Researcher: The target is dihydrofolate reductase from bacteria.
Target sequence: MEQKVTPQPGKLILDIAMSLDGYMAGPNISATHPLGEDGPRLHRWMFEEKTEIDNAVVAEMVDTAGAVLVGGRTYFTAIDDAWGGRTPFVVPAFVLTHRSPQIPVKGFTFVHDGIESALAQAKTAAGEKAVWLMGGADIIQQYLSAGLVDEMQIHITHILLGGGTRLFDTLAVPPELTKTRVIASDGVTHLRFKVVK
Starting nanobody: QVQLQESGGGLVQAGGSLRLSCAASERTSSFAAMGWFRQAPGREREFLAQISSDGEDTYYAESVKDRTTISRDNAKNTVYLEMNNLNADDTGIYFCAAQLFWGPPTESEYNYWGQGTQVTVSS

This is the structural model for those sequences.
Amino acid sequence: MEQKVTPQPGKLILDIAMSLDGYMAGPNISATHPLGEDGPRLHRWMFEEKTEIDNAVVAEMVDTAGAVLVGGRTYFTAIDDAWGGRTPFVVPAFVLTHRSPQIPVKGFTFVHDGIESALAQAKTAAGEKAVWLMGGADIIQQYLSAGLVDEMQIHITHILLGGGTRLFDTLAVPPELTKTRVIASDGVTHLRFKVVK
Amino acid sequence: QVQLQESGGGLVQAGGSLRLSCAASERTSSFAAMGWFRQAPGREREFLAQISSDGEDTYYAESVKDRTTISRDNAKNTVYLEMNNLNADDTGIYFCAAQLFWGPPTESEYNYWGQGTQVTVSS
């Protein structure tokens, strides 16, 4: 059955993986373990296993998003490692950080003046499409606390990390969520929510 | 559902050229990359070439880069592979593939695969 994605203008959608016990990175993050110990297991479903069901969920988010929002730690950790010195995305990405890159990379725009400026620029670039809030934890909490996240899709990998960086650790006023979809596969369960405003 | 369909295979004389096409059921501009692989009898599938969604970035396997061109026509949702100066080692099944995110040119980084088209090089 075909699941078409309706364009969602002006929407900010959090889309990220976490372990069953709530971690988006394993313990002991370092230069050699940028996702912490066992952290790469969070992404096997997307980068290694690539089942037909899971590919369709990823393809939907790729087609829905007209821009990506990402934090500085995520950018600087990934750019010369997982991303190989270039953008992996088909759409513009905006990096919210106080840092500047020594070497600009095509497809990335650095934003230094806060979450509302970054979101406004991303929405302009996305046009009729949504903005994908990719992470990391710091910018996710900032956008959640500001009430700016409209929807979320959480990929719960069927693993326990036992420690690391919690995805939802410090929410002063946790939002209410309405479940809108569940898609399960062997290694991951994809949960989608509307954030009640 | 994404479907990729290769065409243009068949029998080719040694020293000749091939031009393969890959038609996609979805807009090819939605994939970060499209690429070509081949599999010779008794061997593992081998990367040949990869092209970005806007056509501005290409990457070729070192073994074939001097005689191979990948190109695309987004209006037709089609990616092409041209290869010149063929020899018997070029015999095999040629596969089109697509990535949702630009990544390394390895088999495991591709999300969608065509069924393949046979190319046979005769002397």
The structures here are computed models, and every shift in binding is likewise a prediction, not a measurement.

Researcher: The starting design is the current lead. Counting residues straight along the chain, one variant combines S52L in CDR2 with W102D, S108G and E109Q in CDR3. How does it fare?

Modeller: It is predicted to bind far more weakly, so the lead stays as it is. In the lead, the binder's W102 packs against the target's R86 and P88, and its backbone hydrogen-bonds with the backbone of P88. S52 lightly touches R86, while S108 and E109 sit near K50. The variant settles into no reliable arrangement, so its new contacts can't be read. Losing the large ring at 102 may well hurt, but four swaps came together and none can be blamed alone.

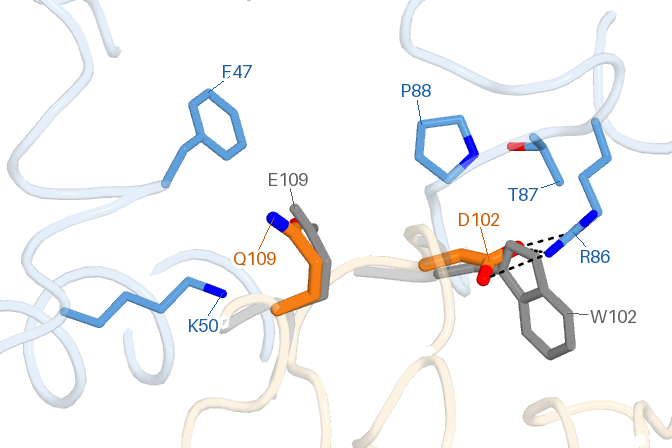
W102D and E109Q near the target's F47, K50, R86, T87 and P88, with the old side chains in gray, the new ones in orange and the target's residues in blue. Only one of the repeated predictions is pictured each time, with dashes for its possible hydrogen bonds; some don't hold up in repeat predictions, and the text doesn't count them.

Researcher: Next, three swaps on the same lead: E56Y in CDR2, with L100M and F101L in CDR3. What happens?

Modeller: This variant is computed to be strongly unfavorable and is dropped. Before the change, E56 forms a salt bridge with the target's K106, L100 packs on V58 and A59, and F101 lies against V58, V62, P88, F89 and W132. Again the model gives no dependable pose. Y56 has no negative charge to offer K106, which is a plausible cost, but the three swaps can't be separated here.

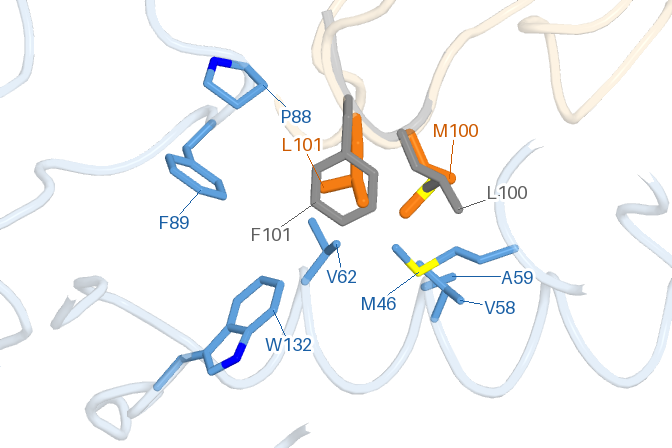
F101L and L100M, laid onto the earlier design's pose, near the target's M46, V58, A59, V62, P88, F89 and W132.

Researcher: What if position 56 changes alone, and more gently, with E56D?

Modeller: The swap is computed to be neutral, so the current lead keeps E56. The shorter D56 still forms the salt bridge with the target's K106. Both side chains are negatively charged, which probably explains why the exchange makes so little difference.

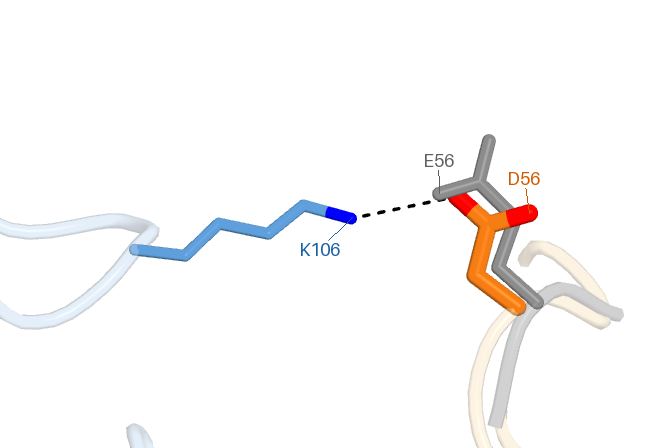
E56D beside the target's K106.

Researcher: And F101L by itself, in CDR3?

Modeller: It is predicted to bind more tightly, and F101L joins the current lead. L101 keeps its packing on the target's V62, P88, F89 and W132, giving up only V58. Nearby, S108 now packs on F47 and E48, and E109 on F47. Leucine is smaller than phenylalanine but still greasy, so it may suit this nonpolar patch while letting the loop settle closer. Since the swap is favorable alone, the earlier triple's failure more likely involves E56Y, L100M or the combination.

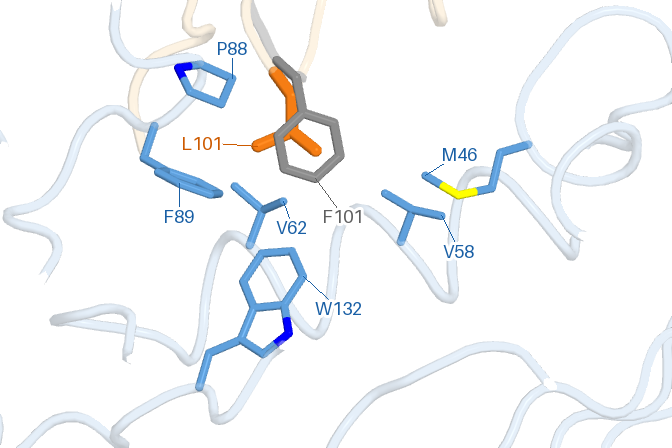
F101L among the target's M46, V58, V62, P88, F89 and W132.

Researcher: Y112 sits near the end of CDR3. Does Y112W help?

Modeller: No, it is predicted to bind much more weakly, and Y112 stays. That is despite apparent gains: Y112 only grazes the target's N55 and A59, whereas W112 packs on both and hydrogen-bonds to E52. Elsewhere, L101 loses V62, and S108 loses F47 and E48. The bulkier side chain may be disturbing its neighbors, so that new contacts at one position cost more at others.

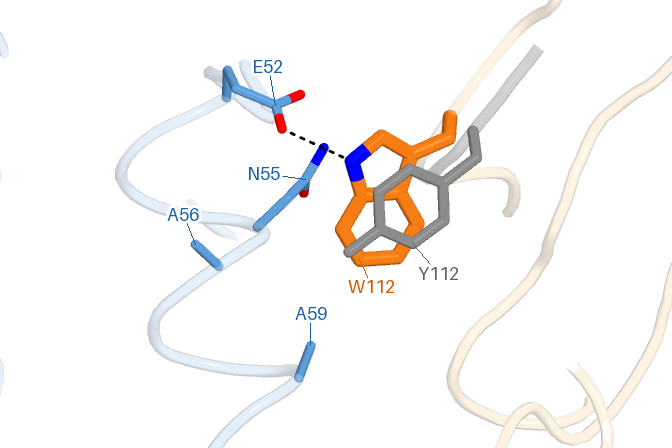
Y112W near the target's E52, N55, A56 and A59.

Researcher: Consider D57N in CDR2 together with S108N and Y112I in CDR3.

Modeller: That variant is computed to be highly unfavorable, and the lead is unchanged. In the lead, D57 forms a salt bridge with the target's R86, S108 packs on F47 and E48 while its backbone hydrogen-bonds to K50, and Y112 lightly touches N55 and A59. No trustworthy pose replaces these. N57 lacks the charge that pairs with R86, a possible factor, but the result belongs to all three swaps.

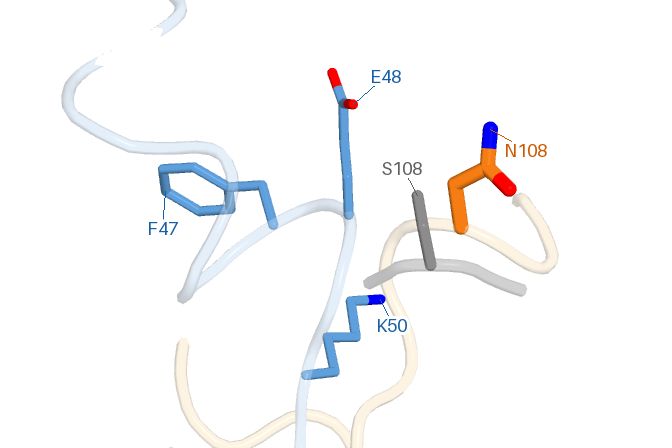
S108N near the target's F47, E48 and K50.

Researcher: How about S29W in CDR1, S52A in CDR2 and Y110F in CDR3?

Modeller: The trio is predicted to bind more weakly, though not drastically so, and it isn't carried forward. S29 has a slight contact with the target's D63 that W29 doesn't keep. A52 still brushes R86, as S52 does. F110 retains the hydrogen bond to K50, as expected, since the backbone makes it. The lost touch at D63 is the only visible change, and it is too small to explain the result with any certainty.

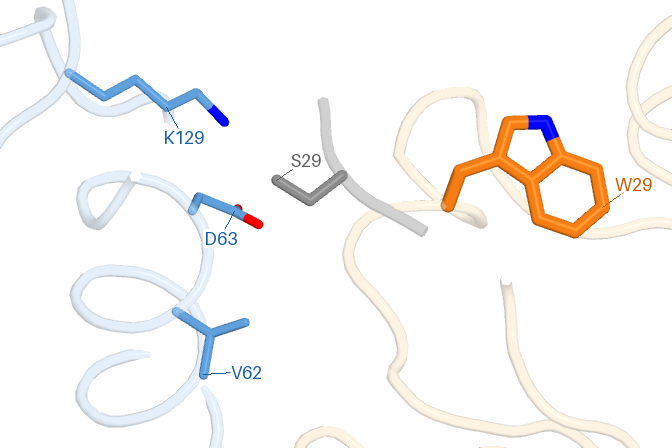
S29W near the target's V62, D63 and K129.

Researcher: Then T28I in CDR1, T58K in CDR2 and E109Y in CDR3?

Modeller: Together they are computed to be neutral, so the current lead stands. T28's faint contact with the target's D63 disappears, and position 58 has no steady contact either way. Y109 packs on F47, just as E109 does. The preserved contact at F47 fits the lack of change, although small opposing effects could be hidden in the group.

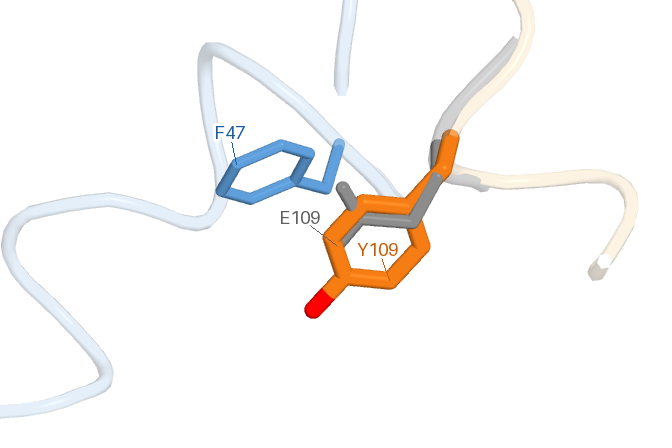
E109Y beside the target's F47.

Researcher: One variant brings back E56D, adding A33G in CDR1, S53W in CDR2 and E109R in CDR3. Does the combination matter?

Modeller: It is predicted to bind more tightly, and all four swaps enter the current lead. W53 packs on the target's V90, which S53 barely reaches. D56 forms a salt bridge with K106, a contact E56 no longer holds steadily in this lead. R109 still packs on F47 and adds a hydrogen bond to the backbone of A82, while D57 now packs on R86. Position 33 has no steady contact before or after. The larger W53 probably helps by covering more nonpolar surface, but the gain can't be divided among the swaps.

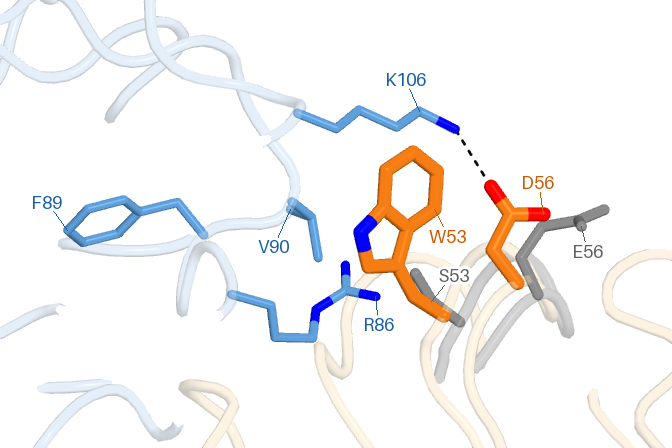
S53W and E56D near the target's R86, F89, V90 and K106.

Researcher: On that lead, D54P and Y59E change CDR2, and W102F changes CDR3. Is losing D54 a problem?

Modeller: Not in this company: the variant is computed to be favorable, and its three swaps are carried forward. D54 gives up its salt bridge with the target's K106, but D56 still holds that lysine. E59 gains a salt bridge with R86, where Y59 only grazed G84. F102 keeps both the packing on R86 and P88 and the backbone hydrogen bond with P88. R27, itself unchanged, now pairs with D63. Placing a negative charge near R86 is a likely benefit, though no single swap is isolated.

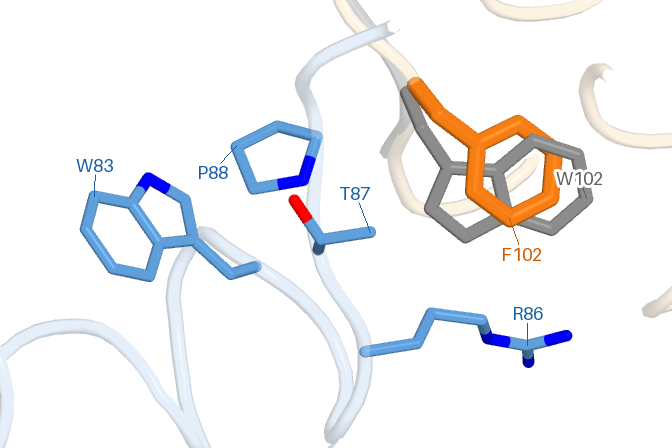
W102F near the target's W83, R86, T87 and P88.

Researcher: Now three CDR3 swaps: E107R, S108R and R109S.

Modeller: They are predicted to bind far more weakly, and none is kept. R108 still packs on the target's F47, keeps the backbone hydrogen bond to K50 and even gains a salt bridge with E48. But S109 loses F47 and only grazes K50, as does R107. Farther away, L100 gains N55, while D57 loses R86 and L101 loses V62. Serine's small size probably explains the lost packing at 109, but the overall drop belongs to the group.

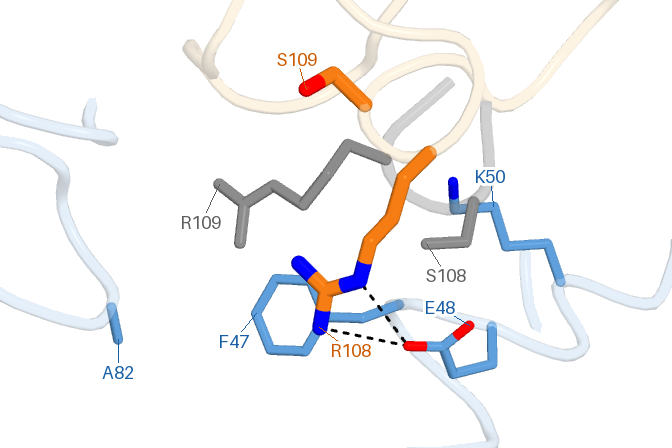
S108R and R109S near the target's F47, E48, K50 and A82.

Researcher: And A32P in CDR1, D56E in CDR2, plus L101I and F102W in CDR3?

Modeller: This one is computed to be strongly unfavorable, so the lead holds. E56 keeps the salt bridge with the target's K106, and P32 packs on V62 and V90. I101, however, leaves V62, P88, F89 and W132 for M46 and F47. W102 still packs on R86 and P88 but loses the backbone hydrogen bond. S108 and Y110 also lose contacts, outweighing new ones from Q1 to E52 and L100 to N55. Isoleucine's different branching may fit the pocket poorly, but the four swaps remain entangled.

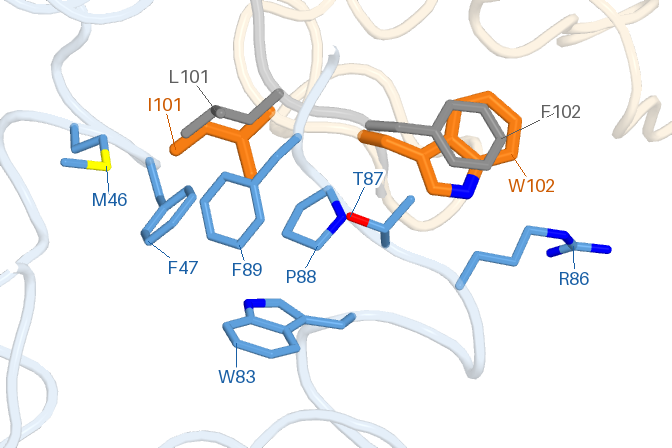
L101I and F102W near the target's M46, F47, W83, R86, T87, P88 and F89.

Researcher: Does position 102 need a ring? Try F102I alone.

Modeller: It is predicted to bind much more weakly, and F102 stays. I102 still packs on the target's P88 and keeps the backbone hydrogen bond there, but it loses R86. An aromatic ring can stack against arginine's side chain in a way isoleucine can't, which is the likeliest reason.

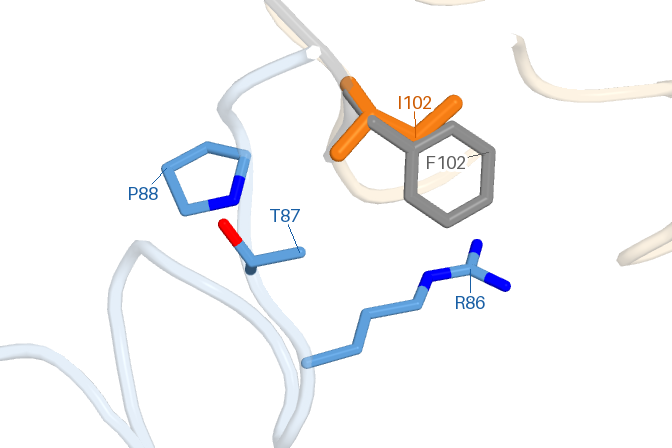
F102I near the target's R86, T87 and P88.

Researcher: And Y112I, this time without companions?

Modeller: Alone, it is still computed to be very unfavorable, and Y112 is retained. Y112 packs on the target's N55, while I112 makes no steady contact. R27 loses D63, and S108 loses both E48 and its backbone bond to K50, though E107's backbone picks up K50. Isoleucine lacks tyrosine's ring and hydroxyl, which may be why it can't hold this spot.

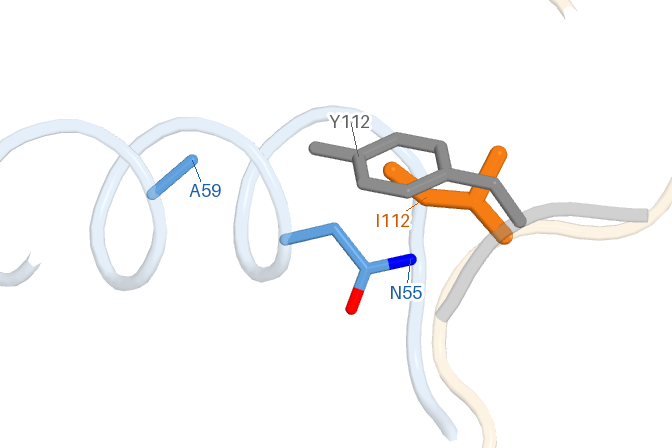
Y112I near the target's N55 and A59.

Researcher: What about S30T in CDR1?

Modeller: The swap is computed to be neutral, so S30 stays. Both side chains only graze the target's V90. They are small and polar, so a similar result is unsurprising.

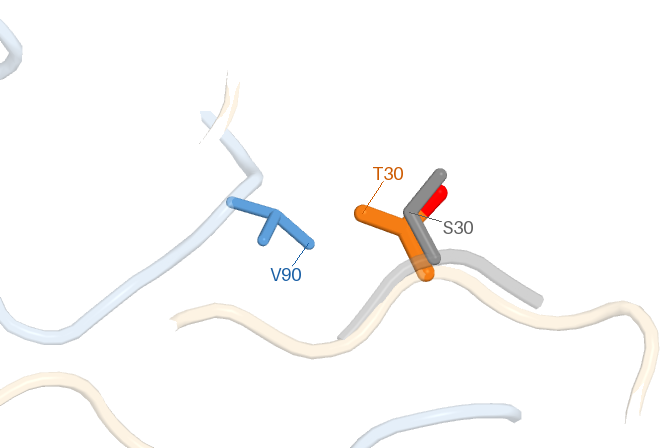
S30T beside the target's V90.

Researcher: Which design is best overall, and what does it carry?

Modeller: The best is the lead formed when D54P, Y59E and W102F were added. It also carries F101L, A33G, S53W, E56D and E109R, and is predicted to bind far more tightly than the starting design.
Final nanobody: QVQLQESGGGLVQAGGSLRLSCAASERTSSFAGMGWFRQAPGREREFLAQISWPGDDTEYAESVKDRTTISRDNAKNTVYLEMNNLNADDTGIYFCAAQLLFGPPTESRYNYWGQGTQVTVSS

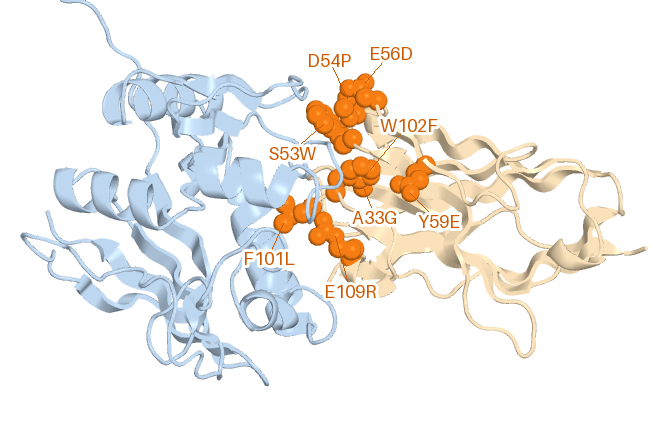
The whole final complex, with the target in pale blue, the binder in pale orange and the side chains that differ from the start as orange spheres.

Researcher: So what does this target want from a binder?

Modeller: The predictions favor a CDR3 that carries the core of the interface. Position 102 wants an aromatic side chain against the target's R86 and P88; isoleucine alone is costly there, while the choice between F and W was never isolated. Position 101 favors leucine over phenylalanine, facing V62, P88, F89 and W132. Y112 is best left alone, since both a larger ring and an aliphatic replacement fail on their own. L100, packing on V58 and A59, and N111, hydrogen-bonding to N55, also look worth keeping, though N111 was never varied and L100 only in company.

At 108, small serine is the safest choice, as G, N and R all appear in losing groups. Position 109 seems to want a side chain long enough to pack on F47: R and Y are both accepted in groups, while S loses that contact.

CDR2 should offer negative charge: D or E at 56 for K106, and acids at 57 and 59 near R86. W53 adds cover over V90. In CDR1, R27 and S29 both reach D63, and W at 29 belongs to a losing group.

Above all, avoid judging a swap by its own new contacts. Y112W and the group containing S108R both gain some, yet are predicted to bind far more weakly as neighboring contacts fall away.